The binder covered a patch of the NIF system FeS cluster assembly NifU N-terminal domain-containing protein from Candidatus Pelagibacteraceae, made up of a helix near the N terminus, the loop after it, and a strand leading into another helix. All structures and effects on binding described here were computed, and none was measured in an experiment.

Target sequence: MNEKKIIQIASNTNYFGLKGSLPLKAKVKNKICGDEIEIETNKDLTEIRFETHSCIFTQASAAILSKNINIIRKYEITKILQIIKKKLEGEKVELPFKIKDLEFLIHKDHKTRKECIALPFNAVIRAIDD

Starting minibinder, 75 residues: SEADALFRMVREEGGATEDEYREAEPIVRRLHRLGADQLIRALGNMMRWLIRKDPENAVPLFIETAKQVLPTALQ

Backbone model:
């Protein structure tokens, strides 16, 4: 099953679960697939925690974002998300960093999961824009 | 409990065979005794999705995933 690698990525649960200890929060819902995610973070983006009721693509995306936030936060999150969406559509663009699990997740074979994959990024953008 | 909900999902909704349940049960009970509610909720989210999208493979994939997750809970 092609989703076995996605399941492995989603099983990284170190950042799963809200503790209420981080000051910035957002809850967002994907109208297309019905996925929901709630995140907590801080202004410097040094830690993200999340809880989700979702497909494994949303959970995998959240796990990758949380695990790698110290790399990803060096860049504007909205621009990173734009590149992710372009790569899912099959465009030949590159991220300014290399995260192997993210490259696997955003492969064009997962094009139909674009909004599920985007949801954790949207939640972080929402939380920091307040 | 989070563990009880996961057991019901695996056995009842997932349709685990007796052999599959026998393999899954000690892993989930170990996570529960370790206080790993976050891992149990994460596994529950994945199992719920797997039952809907790939019911034939949901329980085997759950068992494989839980075995990979358990060592991290012991640390």
């Amino acid at each position: 099953m092609n989703e076995k690698k996605i399941i492995q990525i989603a099983s990284n649960t170190n950042y799963f679960g809200l503790k209420g200890s981080l000051p910035l929060k957002a809850k967002v819902k994907n109208k297309i697939c019905g996925d929901e995610i709630e995140i907590e973070t801080n202004k410097d983006l040094t830690e993200i925690r999340f809880e989700t009721h979702s497909c494994i693509f949303t959970q995998a995306s959240a796990a990758i974002l949380s695990k790698n936030i110290n790399i990803i936060r060096k860049y504007e999150i909205t621009k990173i998300l734009q590149i992710i969406k372009k790569k899912l559509e099959g465009e030949k663009v590159e991220l300014p960093f290399k995260i192997k699990d993210l490259e696997f997740l955003i492969h064009k074979d997962h094009k139909t999961r674009k909004e599920c994959i985007a949801l954790p990024f949207n939640a972080v953008i929402r939380a920091i824009d307040d | 409990s989070e563990a009880d909900a996961l057991f019901r999902m695996v056995r009842e909704e997932g349709g685990a065979t007796e052999d599959e349940y026998r393999e899954a049960e000690p892993i989930v009970r170990r996570l529960h005794r370790l206080g790993a509610d976050q891992l149990i909720r994460a596994l529950g989210n994945m199992m719920r999705w797997l039952i809907r999208k790939d019911p034939e493979n949901a329980v085997p994939l759950f068992i494989e995933t839980a075995k990979q997750v358990l060592p991290t809970a012991l640390q």

The binder met this surface with helices 3 and 4. Each mutant was made from, and compared with, the best design at that point, called the parent.

## Mutant 1: R48L/W49H

The change was R48L/W49H, and the predicted verdict was destabilizing for binding. In the parent's helix 3, W49 lay against target E3, C55 and I56, while R48 only grazed target H53. The mutant could not be placed reliably on the target, so its contacts were unknown, and neither change could be blamed alone.

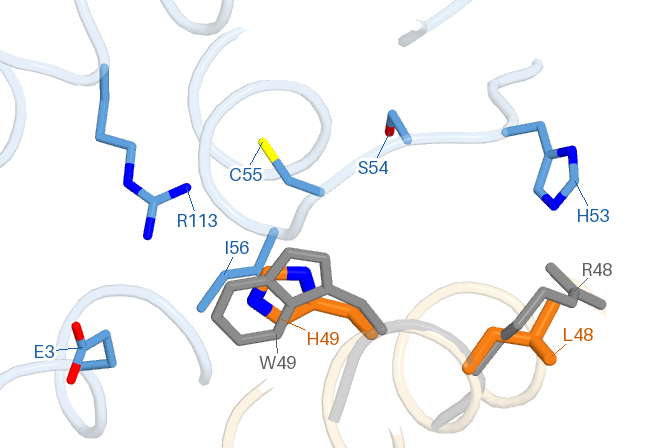
R48L/W49H laid onto the parent's pose near target E3, H53, C55 and I56, with old side chains gray, new ones orange and target residues blue. The close-ups each come from a single predicted structure, whose polar contacts are dashed; a bond that most other predictions lack is treated as absent in the text.

## Mutant 2: W49Y/V69L

In the W49Y/V69L mutant, the predicted interaction with the target was weakened. Tyrosine put a smaller ring at binder position 49, and leucine enlarged the helix 4 side chain that had rested on target S11. Again no dependable binding geometry emerged, and the two effects could not be separated.

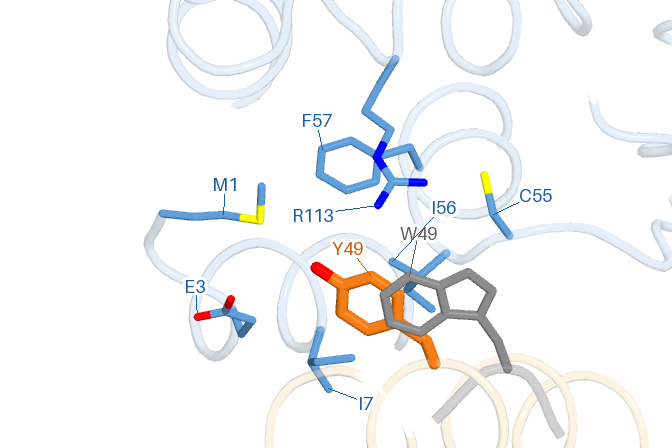
The W49Y change, with target residues including E3, I7, C55 and I56.

## Mutant 3: W49Y

Under W49Y alone, predicted affinity for the target went down. The binder's placement was uncertain even with V69 intact. Tryptophan's double ring probably spanned target E3, C55 and I56 in a way that a single ring could not, which would also fit the histidine mutant. The starting design remained the parent.

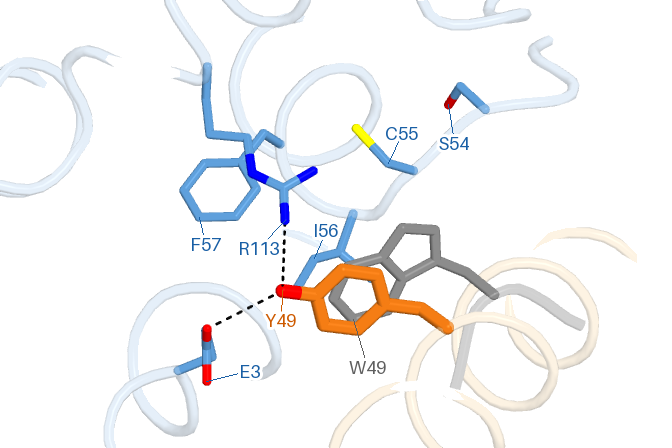
W49Y beside target E3, C55, I56 and F57.

## Mutant 4: M46I

The binder was modified through M46I, and its predicted affinity rose sharply. On helix 3, methionine had touched target A10, S11 and I56, and isoleucine kept A10 and S11. Elsewhere, the backbone of binder A42 gained a hydrogen bond to target Q59, and binder T72 settled against target T13. The shorter, branched side chain may have let both helices seat more closely. This mutant became the parent.

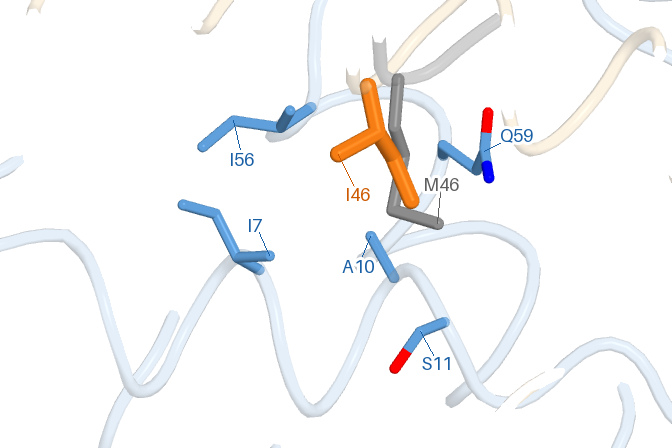
M46I among target I7, A10, S11, I56 and Q59.

## Mutant 5: R41E

For R41E, the computed verdict was strongly destabilizing for binding. R41 on helix 3 had formed a salt bridge with target E51. Glutamate reached target F16 but put a negative charge beside E51, probably turning attraction into repulsion. Binder N45 also lost its hydrogen bond to target T52, and binder T72 its packing against target T13.

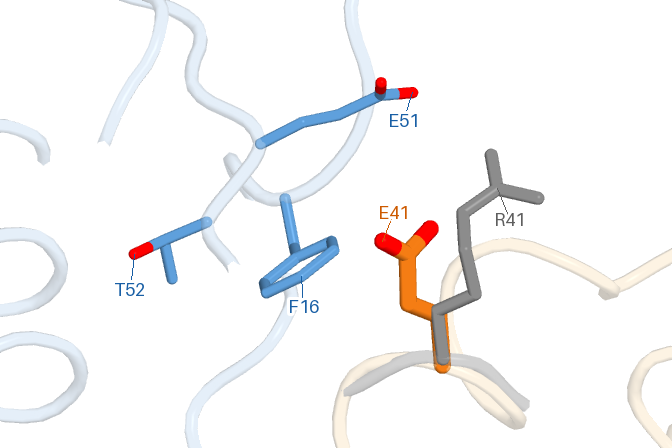
R41E with target F16, E51 and T52.

## Mutant 6: R48Q

In the R48Q mutant, the modelled interaction with the target was weakened. Arginine had only brushed target H53, and glutamine made no lasting contact. Binder R41 picked up a hydrogen bond and packing with H53, while binder N45 lost its hydrogen bond to the backbone of target S54. R48 may therefore have helped to organize the neighboring polar contacts.

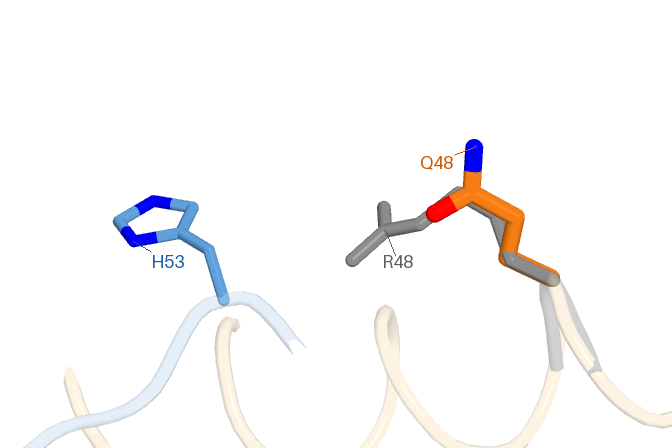
R48Q next to target H53.

## Mutant 7: T72Y

Under T72Y, predicted affinity held steady. T72 on helix 4 had hydrogen-bonded to T13 and N14 in the target's loop. Tyrosine bonded to N12 instead and lay across N12, T13 and N14, while binder V69 lost contact with T13. Broader packing seemed to offset what was given up, and the change was not carried forward.

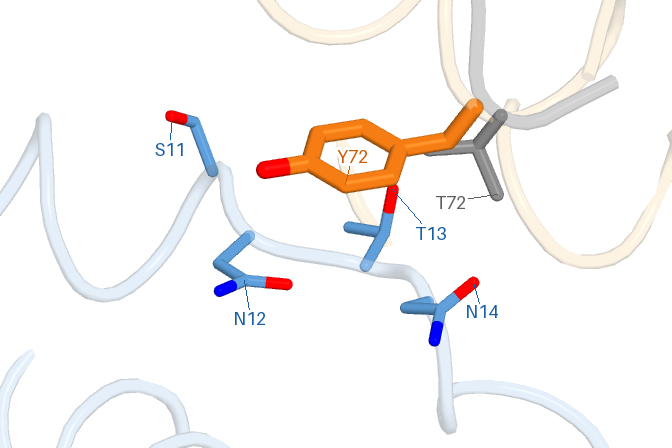
T72Y beside target S11, N12, T13 and N14.

## Mutant 8: L50R

With the binder modified through L50R, its predicted affinity fell steeply. L50 on helix 3 had sat against the hydrophobic target residues M1 and I7. Arginine kept I7 and formed a salt bridge with target E3, but binder N45 lost hydrogen bonds to target T52 and S54, and binder I46 came away from target A10. Accommodating the long, charged side chain probably disturbed the seating of helix 3.

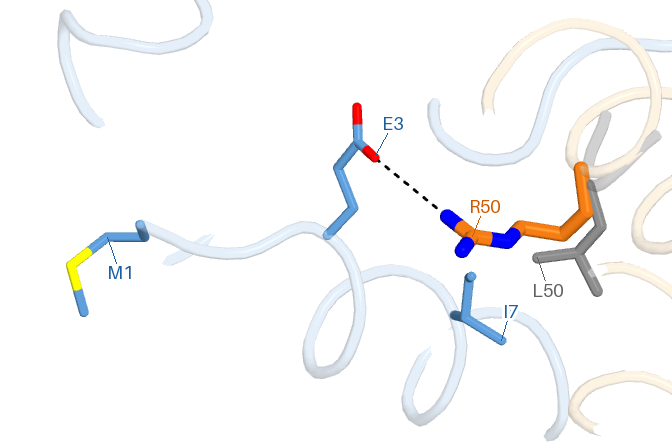
L50R with target M1, E3 and I7.

## Mutant 9: R48H

The change was R48H, and the predicted verdict was strongly destabilizing for binding. Like glutamine, histidine made no stable target contact, and binder R41 again came to rest on target H53. Both replacements lacked arginine's reach and dependable positive charge, which may have mattered, but the contacts did not explain so large a loss.

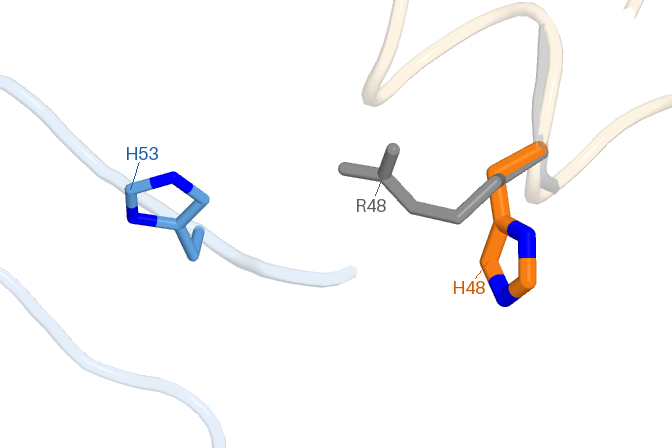
R48H next to target H53.

## Mutant 10: Q38A

In the Q38A mutant, the predicted interaction with the target was preserved. Glutamine on helix 3 had leaned on F16 and G17 in the target's loop, whereas alanine scarcely reached those residues or target E51. That packing apparently contributed little. The parent stayed as it was.

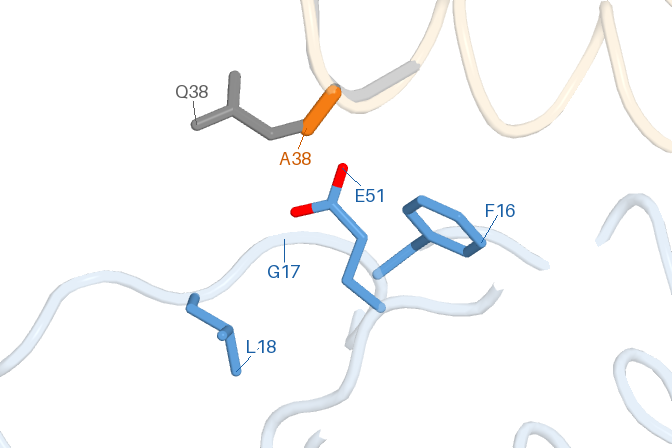
Q38A near target F16, G17, L18 and E51.

## Mutant 11: Q68F

Under Q68F, computed affinity for the target went down. Q68 on helix 4 had hydrogen-bonded to the backbone of target Q8 and to target S11. Phenylalanine lay against S11 but had no polar group to make either bond, and its packing was probably too little compensation.

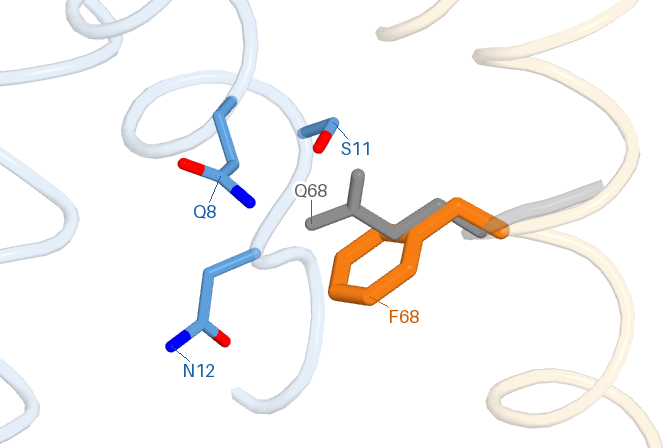
Q68F with target Q8, S11 and N12.

## Mutant 12: L50K

The binder was altered through L50K, and its predicted affinity fell a long way. Lysine formed a salt bridge with target E3 but gave up leucine's contacts with M1 and I7. Binder L61 came against I7, yet binder N45 lost its bond to target T52, and target S11 lost a hydrogen bond from binder Q68 and packing from V69. As with arginine, a charge pair seemed a poor substitute for a hydrophobic fit.

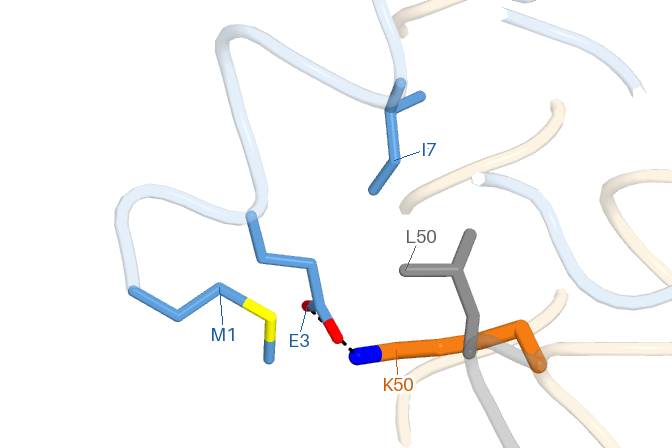
L50K with target M1, E3 and I7.

## Mutant 13: Q38A/T72Q

For Q38A/T72Q, the computed verdict was stabilizing for binding. Alanine again made only glancing contact with target F16, G17 and E51. Q72 kept a hydrogen bond to target T13, bonded to the backbone of S11, T13 and N14, and rested against N12 and T13.

Because Q38A alone had been neutral on the same parent, T72Q was the likelier source of the gain, although it was not tried separately. A flexible amide that both donates and accepts hydrogen bonds plausibly suited the exposed loop backbone. Both changes entered the new parent.

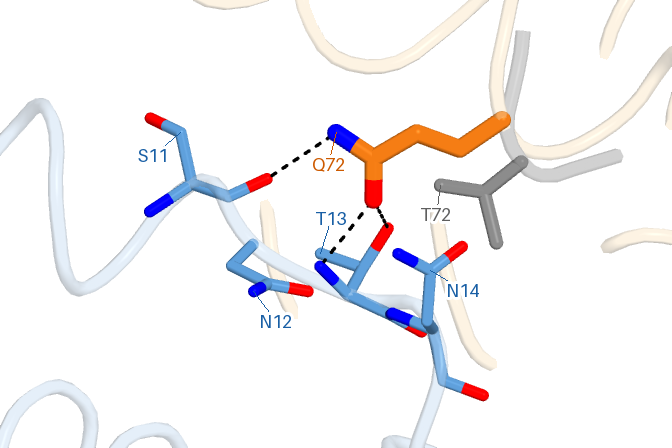
The T72Q change beside target S11, N12, T13 and N14.

## Mutant 14: T65S

In the T65S mutant, the predicted interaction with the target was strengthened. Threonine on helix 4 had only skimmed target I7 and S11, whereas serine hydrogen-bonded to S11. Binder Q68 also gained packing against target Q8 and S11. Removing the methyl group may have freed the hydroxyl to turn toward its partner. T65S was carried forward.

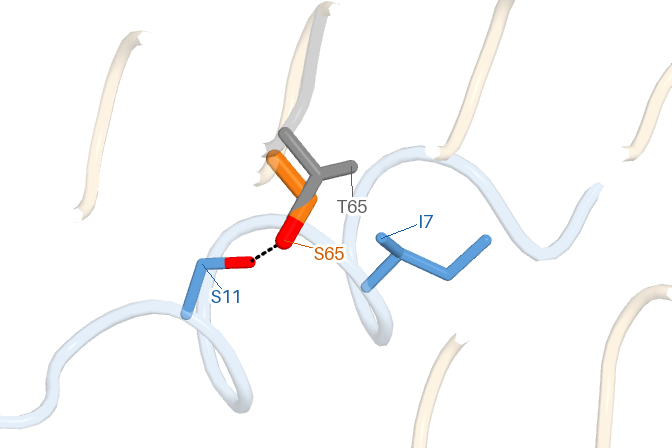
T65S with target I7 and S11.

## Mutant 15: L61F

Under L61F, predicted affinity went down sharply. Leucine on helix 4 had rested on target K4, and phenylalanine added target M1, while binder A38 gained contact with target F16. However, the salt bridge from binder E64 to K4 disappeared, along with binder N45's bond to target T52 and binder Q68's packing against target Q8. The ring was probably too bulky to fit without shifting the binder.

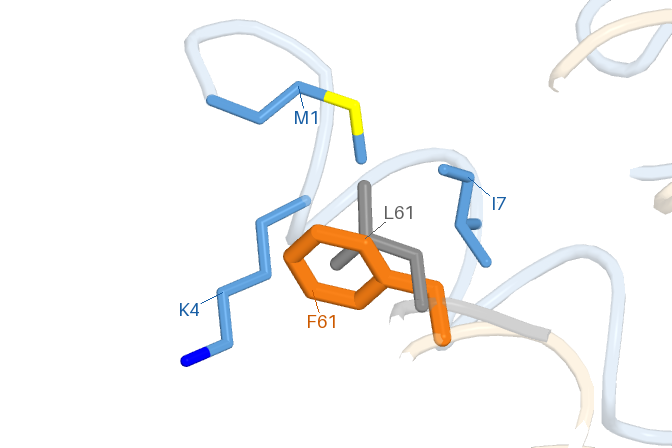
L61F near target M1, K4 and I7.

## Mutant 16: N45L/I46L

With the binder modified through N45L/I46L, its expected affinity fell greatly. On helix 3, N45 had hydrogen-bonded to target T52 and Q59 and to the backbone of T52 and S54, and had touched H53. Binder I46 had fitted against target A10 and S11. The mutant had no reliable placement. Leucine's inability to make asparagine's side-chain hydrogen bonds was a plausible cause, but the altered shape at position 46 could also have been responsible.

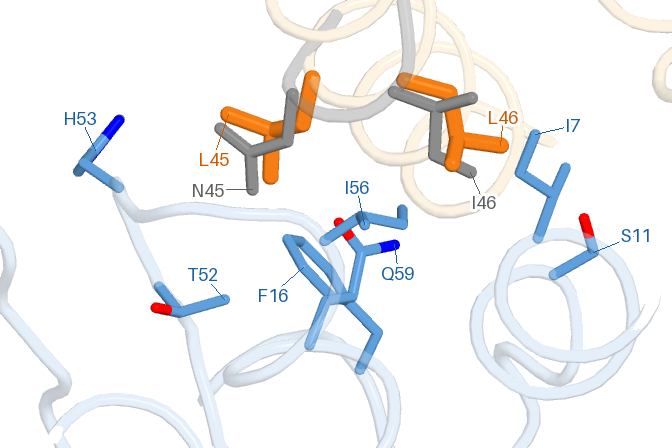
N45L/I46L among target residues including S11, T52, H53 and Q59.

## Mutant 17: A38I

The change was A38I, and the predicted verdict was neutral for binding. Isoleucine made fuller contact than alanine with target F16, G17 and E51, and binder I46 reached target I56. Binder D54 also came against target E3, bringing negative charges together. These effects may have cancelled, or position 38 may simply have mattered little, as Q38A suggested. The parent was retained.

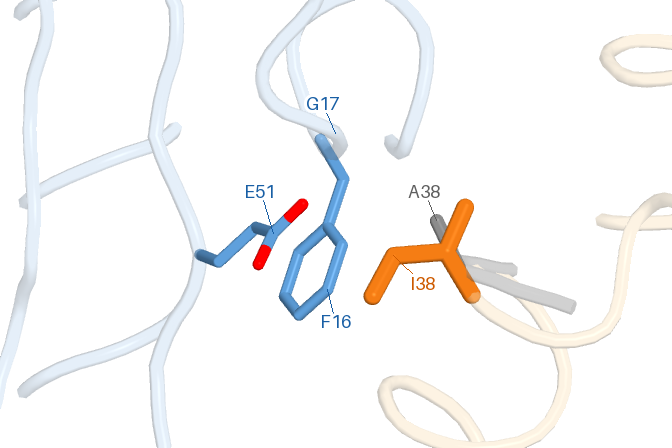
A38I with target F16, G17 and E51.

## The resulting design

The best design overall carried Q38A/M46I/T65S/T72Q. Its predicted binding was far better than that of the start, and its interface was modelled with confidence.

Final sequence: SEADALFRMVREEGGATEDEYREAEPIVRRLHRLGADALIRALGNIMRWLIRKDPENAVPLFIESAKQVLPQALQ

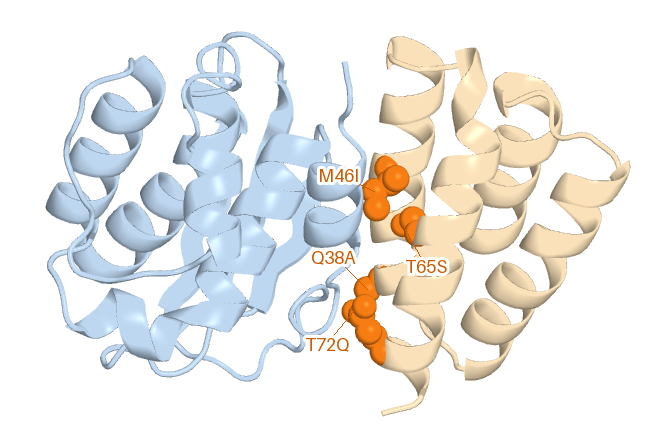
The whole final complex, with the target pale blue, the binder pale orange and the side chains of Q38A/M46I/T65S/T72Q as orange spheres.

## What the target wanted from a binder

On binder helix 3, the predictions favored well-fitted hydrophobic side chains: isoleucine at 46 against target A10 and S11, tryptophan at 49 over E3, C55 and I56, and leucine at 50 on I7. Toward the target's strand they favored polar ones, with binder R41 paired to E51 and binder N45 bonded to T52, S54 and Q59, though N45 was never changed alone. Arginine was also preferred at 48, where it hydrogen-bonded to target H53 in the final design.

On helix 4, they favored hydrogen bonds along the target from Q8 to N14, supplied by a small serine at binder position 65 and glutamines at 68 and 72. Binder L61 and E64 engaged target K4 through packing and a salt bridge. Position 38, back on helix 3, tolerated glutamine, alanine or isoleucine.

The predictions argued against a negative charge at binder position 41, shorter replacements for R48, smaller rings at 49, a positive charge at 50, and phenylalanine at 61 or 68. At 50 and 61, even a new salt bridge or extra packing did not make up for the contacts lost across the rest of the interface.